# Refining a minibinder against CheW

The target is the chemotaxis protein CheW from Andreprevotia, or possibly one domain of it. The site consists mostly of β-strands, with a short stretch of helix beside them, and offers exposed backbone groups among hydrophobic and charged side chains.

Target sequence: MPAVDQSLLVFLLEQQRYALSLPVVERVLHALAVTPLPGAPAAVQGVVNVHGQVASVFDIRSRFGLQTRPPRLGDQLILARAALRLVALGVDAVEGVVDFPDSAIADPTEVLLHNSAFIKGVVRLPDGLLLIHDLDAFLAPDEAQALDAALARFE

Starting minibinder, 67 residues: SEERIRKIPEEEFEKYLKDEGLNPDDYSMDYRVLPEEDGYVRAYIFISPKDNPGNIPDAILSIDIKQ

A model of the two together, with the target as the first chain:
Amino acid sequence: MPAVDQSLLVFLLEQQRYALSLPVVERVLHALAVTPLPGAPAAVQGVVNVHGQVASVFDIRSRFGLQTRPPRLGDQLILARAALRLVALGVDAVEGVVDFPDSAIADPTEVLLHNSAFIKGVVRLPDGLLLIHDLDAFLAPDEAQALDAALARFE
Amino acid sequence: SEERIRKIPEEEFEKYLKDEGLNPDDYSMDYRVLPEEDGYVRAYIFISPKDNPGNIPDAILSIDIKQ
């Protein structure tokens, strides 16, 4: 198979670098006000409306063991297409896009002391690790059902 | 075509600036494309203030360009 570079959107949470595969990213914009979504699972902070599209705001900080906080106006919002839904991630900042060959992306089980369902790849950087988020693994099945039910009542 | 792939991101950038009420003199853009898939090329447009070059983009847009 030919070697294929992976384009990764790099973002920061509390000075730590994370990434999403660029093809799932639809837009990056300044943070928007989040509308609470009654009945949503705790991992979902609410919804945002981006030009008529409703996206579920995931509490990505808590999944990575960081302190949950409300969105701030200085934050950036990543709008991304998961397999089943449009999602929004509030992050401290987006640094841009970096390309890595497939060979540079390690299996998390080979690098991390503890496996995380939320990480699908790791890149070693000179000053740390870049953790590639698995957007489709964010919600457990019961959380996904609760979210879908809450969204149906919202619309 | 190669010309469309070059022009469409510029047009999307100009539209973004107009829609946001932003001064074109204050912003720059760069773009990149992903490999063609299903007859489309996806382009990402990176929009940054000129006084903050090459660091954190203010916005990123995506658009699918029909080939």

Nothing here was measured in an experiment: both the structures and the effects on binding are computed predictions.

The binder meets CheW with three strands. On the first, R32 lies against target V97 and forms a salt bridge with target D99, while L34 touches target P23. On the second, R42 hydrogen-bonds to the backbone of target P23, Y44 rests on target L22 and V25 and bonds to their backbone, and F46 covers target V97. On the third, I60 pairs backbone to backbone with target V28, L61 lies against target R27, and S62 bonds to the backbone of target E26. In the preceding loop, the backbone of P57 bonds to target Q76.

Each variant is made from the working design, the best so far, and compared with it. All replacements are in the binder.

1. P49R in the second strand and A59V in the third together give a predicted gain. Position 49 has no lasting contact with CheW as either proline or arginine. A59 only grazes target V28, and the larger valine grazes target H30 as well. The clearer changes are nearby: binder P57 now rests on target G96, and binder D58 hydrogen-bonds to target H30 and, through its backbone, to target Q76. Valine favors strand geometry and may help seat this segment, but the two replacements cannot be credited separately. Both enter the working design.

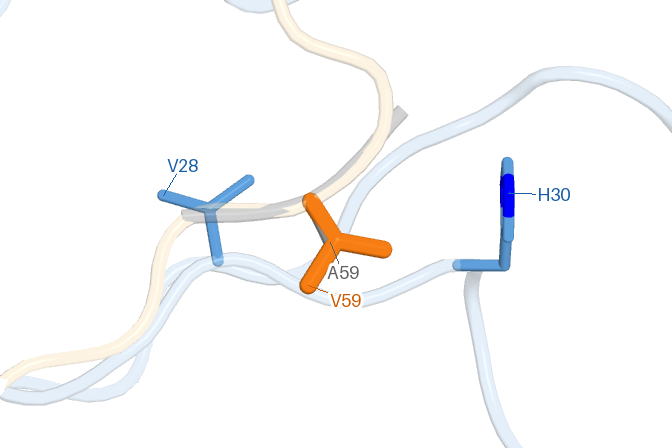
A59V beside target V28 and H30, with the old side chain in gray, the new one in orange and target residues in blue. Throughout, dashed lines are the polar contacts of just the one model drawn; the discussion ignores those that don't recur across predictions.

2. With Y44I in the second strand and L61V in the third, the variant scores far below the working design. It cannot be placed reliably on CheW, so only the old contacts offer clues. Isoleucine lacks the ring and hydroxyl that let Y44 both cover target L22 and V25 and bond to their backbone. Valine also has less reach than leucine toward target R27. Losing the tyrosine is a plausible cause, though not an isolated one, and neither replacement is kept.

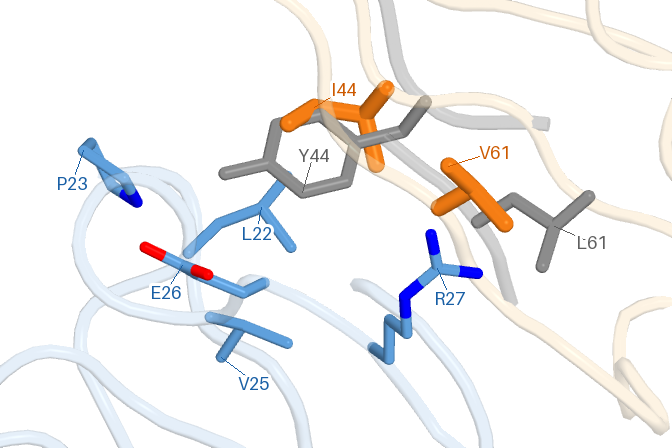
Y44I and L61V with target L22, P23, V25, E26 and R27.

3. Combining Y44L, the loop replacement P57M and the third-strand replacement S62H brings a large predicted loss. Again, no trustworthy complex emerges. Leucine cannot supply the tyrosine's hydrogen bonding, methionine may loosen the loop that meets target Q76 and G96, and histidine may be too bulky where serine nestles against target E26. Any of these could contribute, and all are discarded.

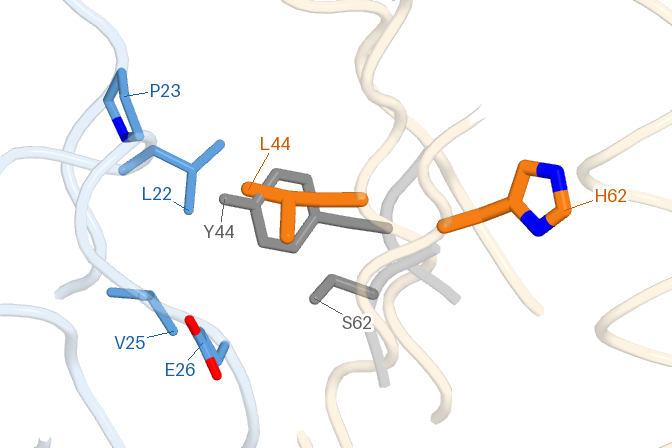
Y44L and S62H with target L22, P23, V25 and E26.

4. L34M, in the first strand, scores about level with the working design. Leucine touches target P23, whereas the longer, more flexible methionine reaches target S7 and L22 instead. One modest packing arrangement seems to be traded for another of similar value. L34 stays.

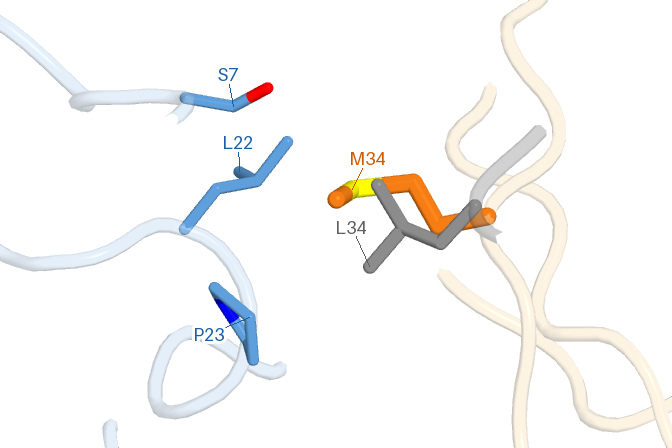
L34M near target S7, L22 and P23.

5. A variant with one replacement in each strand, L34Y, F46Y and S62I, is a much poorer predicted binder. Its position on the target is too uncertain for new contacts to be read. The tyrosines bring hydroxyl groups to positions that had nonpolar partners, target P23 and V97. Isoleucine removes a hydroxyl and adds branched bulk beside the backbone of target E26. Each is a possible mismatch, and the working design is unchanged.

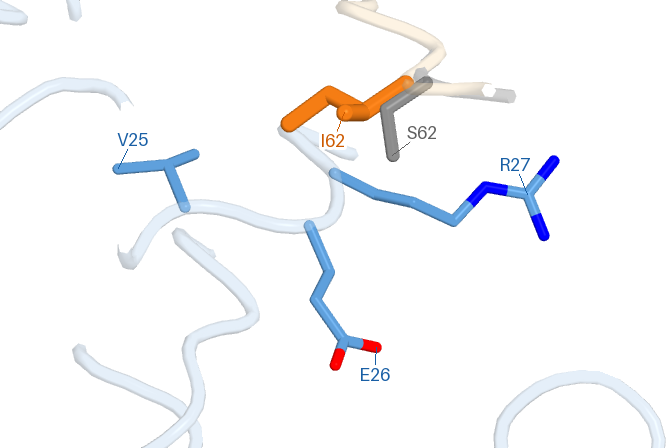
S62I beside target V25, E26 and R27.

6. I56R, in the loop before the third strand, makes a better predicted binder. Isoleucine only brushes target V94 and E95. Arginine lies along E95 and forms a salt bridge with it, its long chain providing packing surface and its positive tip complementing the acid. Because the replacement is made alone, the gain belongs to it, most likely through this new pairing. R56 joins the working design.

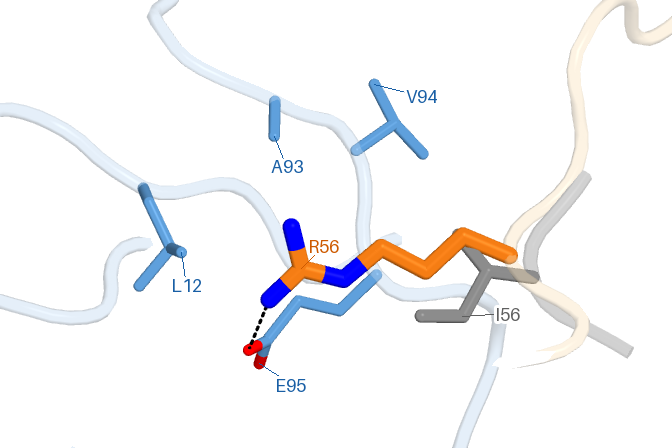
I56R with target L12, A93, V94 and E95.

7. Predicted binding hardly changes when F46L is paired with the third-strand replacement D58S. Leucine still covers target V97. Serine keeps the backbone hydrogen bond to target Q76 but lacks the aspartate's bond to target H30. Elsewhere, binder R32 and R42 lose their hydrogen bonds to target S7 and P23, respectively, and binder S62 no longer packs against target E26. These contacts appear dispensable in this setting, but the variant offers no advantage and is set aside.

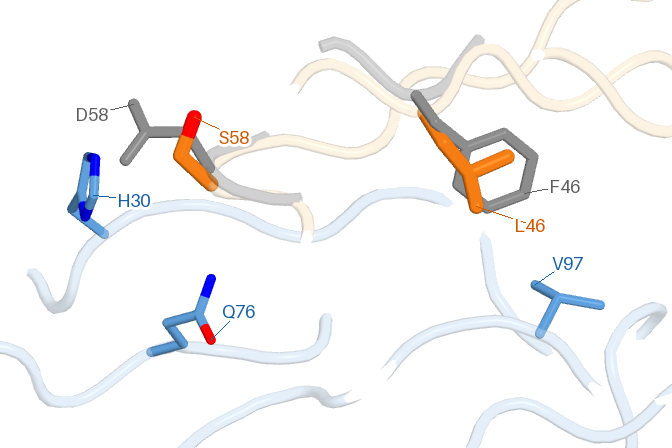
D58S and F46L with target H30, Q76 and V97.

8. R32H, in the first strand, scores on a par with the working design. Histidine keeps the hydrogen bond to target S7 and the contact with target V97, and adds packing against target L22, but gives up the salt bridge to target D99. The bond from binder R42 and the packing of binder S62 also drop out. The extra nonpolar contact may offset what is lost. R32 remains in the working design.

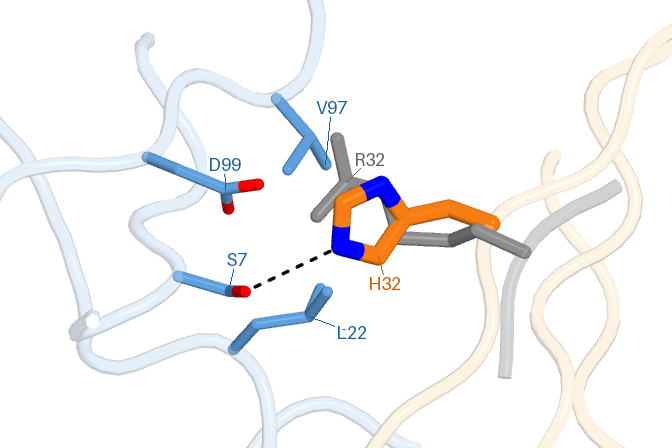
R32H among target S7, L22, V97 and D99.

9. L34F in the first strand, with I60M and L61W in the third, produces a predicted loss. Phenylalanine shifts from target P23 to S7 and L22. Methionine preserves the backbone pairing with target V28 while spreading onto V25 and R27, and tryptophan stays against target R27. Binder P57 also reaches target V94. However, hydrogen bonds disappear between binder R32 and target S7, binder R42 and target P23, and binder Y44 and target L22. The first two also vanish harmlessly in variant 7, so a disturbed Y44 is the more suggestive change. Added bulk may shift the fit even as it touches more surface. None of these replacements is kept.

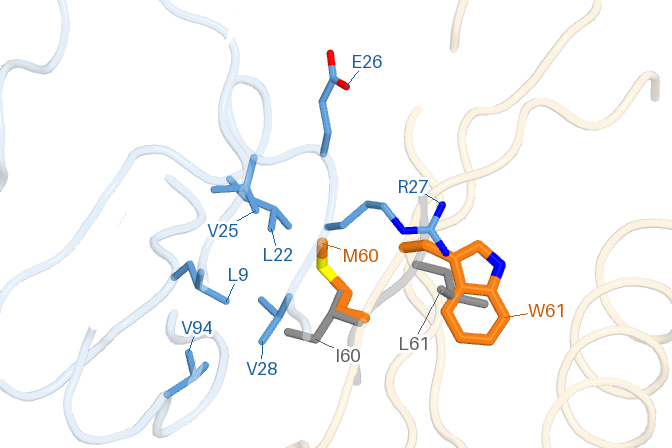
I60M and L61W with target L9, L22, V25, E26, R27, V28 and V94.

10. On its own, F46L is neither a clear predicted gain nor a loss. Leucine takes over the contact with target V97, suggesting that an aromatic ring is unnecessary there. Binder R32, R42 and S62 shed the same contacts as in variant 7, so those changes do not require D58S. The working design retains F46.

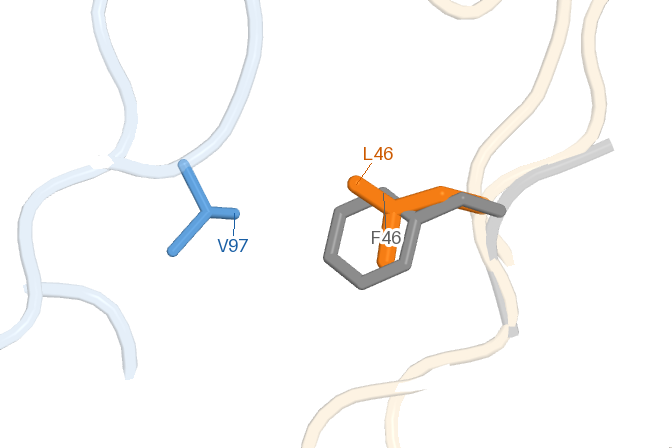
F46L against target V97.

11. The first-strand pair S28T and R32K leaves predicted binding about where it was. Neither serine nor threonine at position 28 engages the target consistently. Lysine preserves the salt bridge to target D99 and the contact with V97, and exchanges the hydrogen bond to target S7 for packing against L22. Binder R56 additionally touches target A93. Keeping a long, positive side chain seems to make this an even trade, and the pair is not adopted.

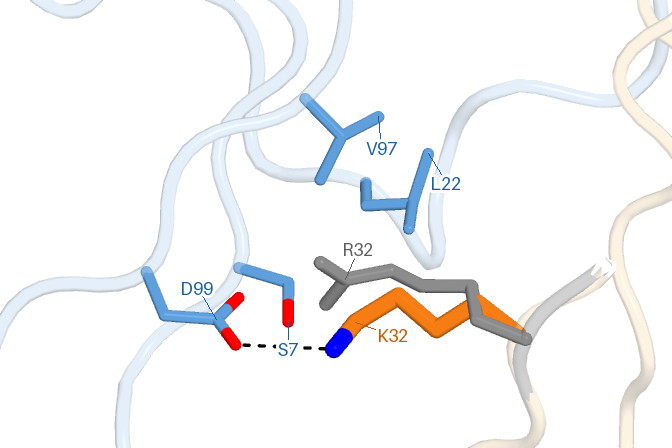
R32K with target S7, L22, V97 and D99.

12. F46I yields a comparable predicted binder. Like leucine, isoleucine maintains the contact with target V97, so branching close to the backbone appears acceptable here. In the binder's loop, R56 picks up target A93 and P57 picks up target V94 and E95, yet these additions bring no evident benefit. The working design stays as it is.

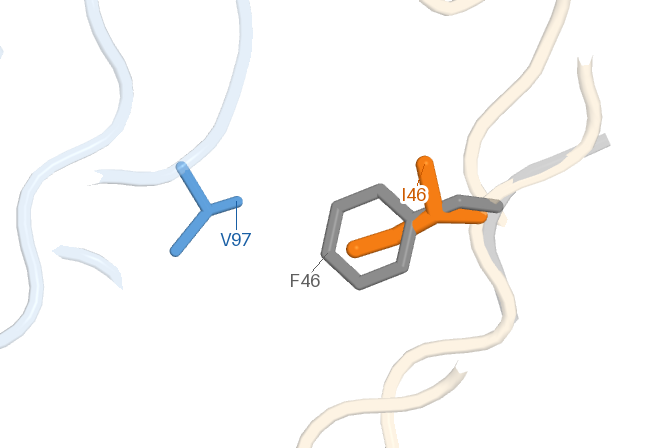
F46I against target V97.

13. R32K alone scores roughly the same as the working design. Lysine again pairs with target D99 and lies against L22 and V97, without bonding to target S7. The agreement with variant 11 suggests that S28T was not masking an effect of the lysine. The replacement is not carried forward.

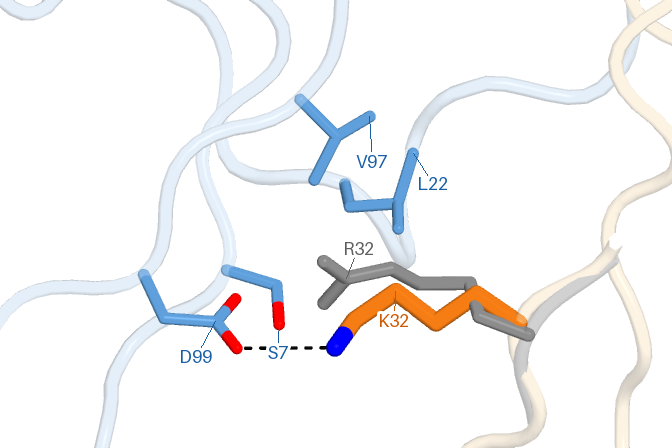
R32K among target S7, L22, V97 and D99.

14. Together, R32H, F46L and the loop replacement N52D score above the working design. Histidine hydrogen-bonds to target D99 in place of the arginine's salt bridge, keeps the bond to target S7, and rests on target L22 and V97. Leucine also covers V97, while the bond from binder R42 and the packing of binder S62 are lost. Position 52 makes no persistent contact before or after. R32H and F46L were each neutral alone, so they may fit better together around V97, or D52 may help indirectly. The variants do not distinguish these explanations. All three enter the working design.

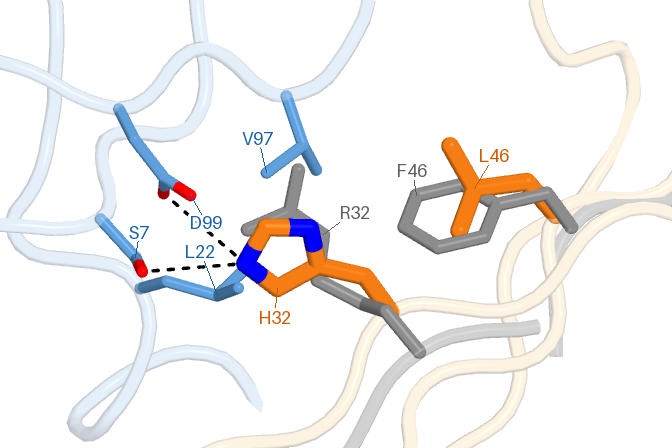
R32H and F46L with target S7, L22, V97 and D99.

15. V59A and I63K, both in the third strand, make little predicted difference. Alanine retains a glancing contact with target V28 but no longer reaches H30, and position 63 has no stable target partner in either form. Binder R42 regains its bond to the backbone of target P23. Valine at 59 thus appears unnecessary in this context, a caution against giving it sole credit for variant 1. V59 and I63 stay.

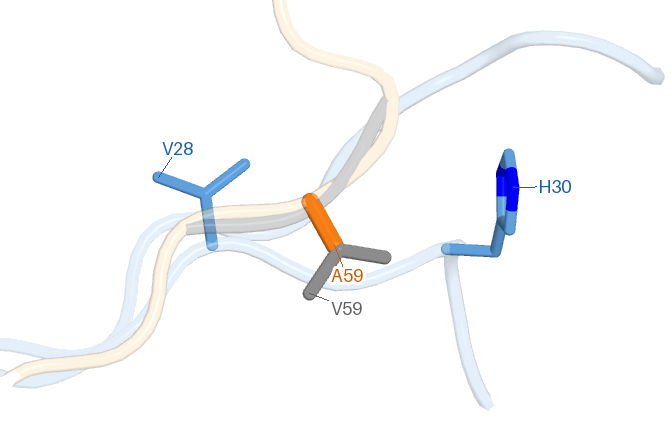
V59A beside target V28 and H30.

16. A large predicted loss follows from L34I, L46Y and L61F, spread across the three strands. The new side chains meet the same target residues as the old ones, P23, V97 and R27 respectively, so the contacts do not explain the drop. Tyrosine at 46 also occurs in variant 5, and its hydroxyl may be poorly accommodated near V97, but it is never tested alone. The variant is discarded.

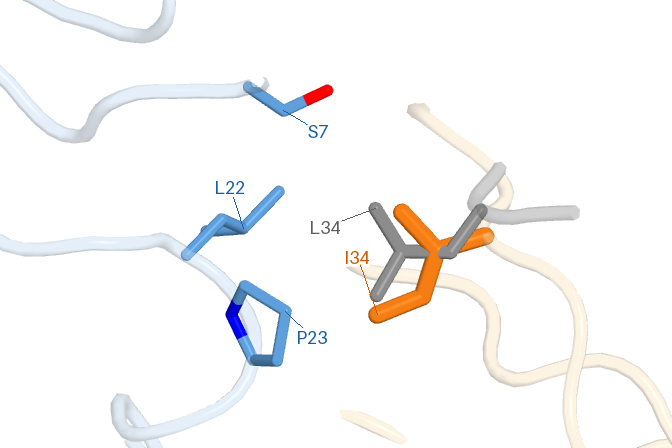
L34I near target S7, L22 and P23.

The best design overall is variant 14, which carries R32H, F46L, P49R, N52D, I56R and A59V. It is a far better predicted binder than the starting design, and its interface is modelled with confidence.

Final sequence: SEERIRKIPEEEFEKYLKDEGLNPDDYSMDYHVLPEEDGYVRAYILISRKDDPGNRPDVILSIDIKQ

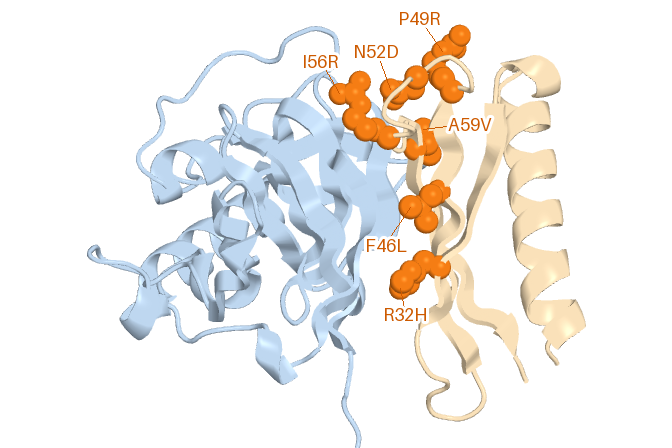
The final complex, with CheW in pale blue, the binder in pale orange and the side chains that differ from the start as orange spheres.

The predictions favor a binder that lays a strand along target E26 to V28 and supports it with moderately sized side chains. Binder I60 provides backbone pairing, L61 packs against target R27, and the small, polar S62 bonds to the target backbone. Beside them, binder Y44 offers both a ring and a hydroxyl to target L22 and V25. Every variant replacing Y44 or S62 scores far lower, although each carries other replacements too.

Around target V97, the predictions favor a nonpolar residue at binder position 46 and a side chain at 32 that can both pack and make polar contacts. Phenylalanine, leucine and isoleucine all serve at 46, as do arginine, lysine and histidine at 32, with H32 and L46 faring best in the company of D52. Leucine or methionine suits position 34. Binder P57 and D58 present their backbone to target Q76, and arginine is preferred to isoleucine at 56, near target E95, though its salt bridge is not among the final model's main contacts.

Besides the loss of Y44 or S62, the predictions disfavor combinations that put tyrosine at 46 or aromatic bulk at 34 and 61. Touching more of this target does not by itself improve predicted binding.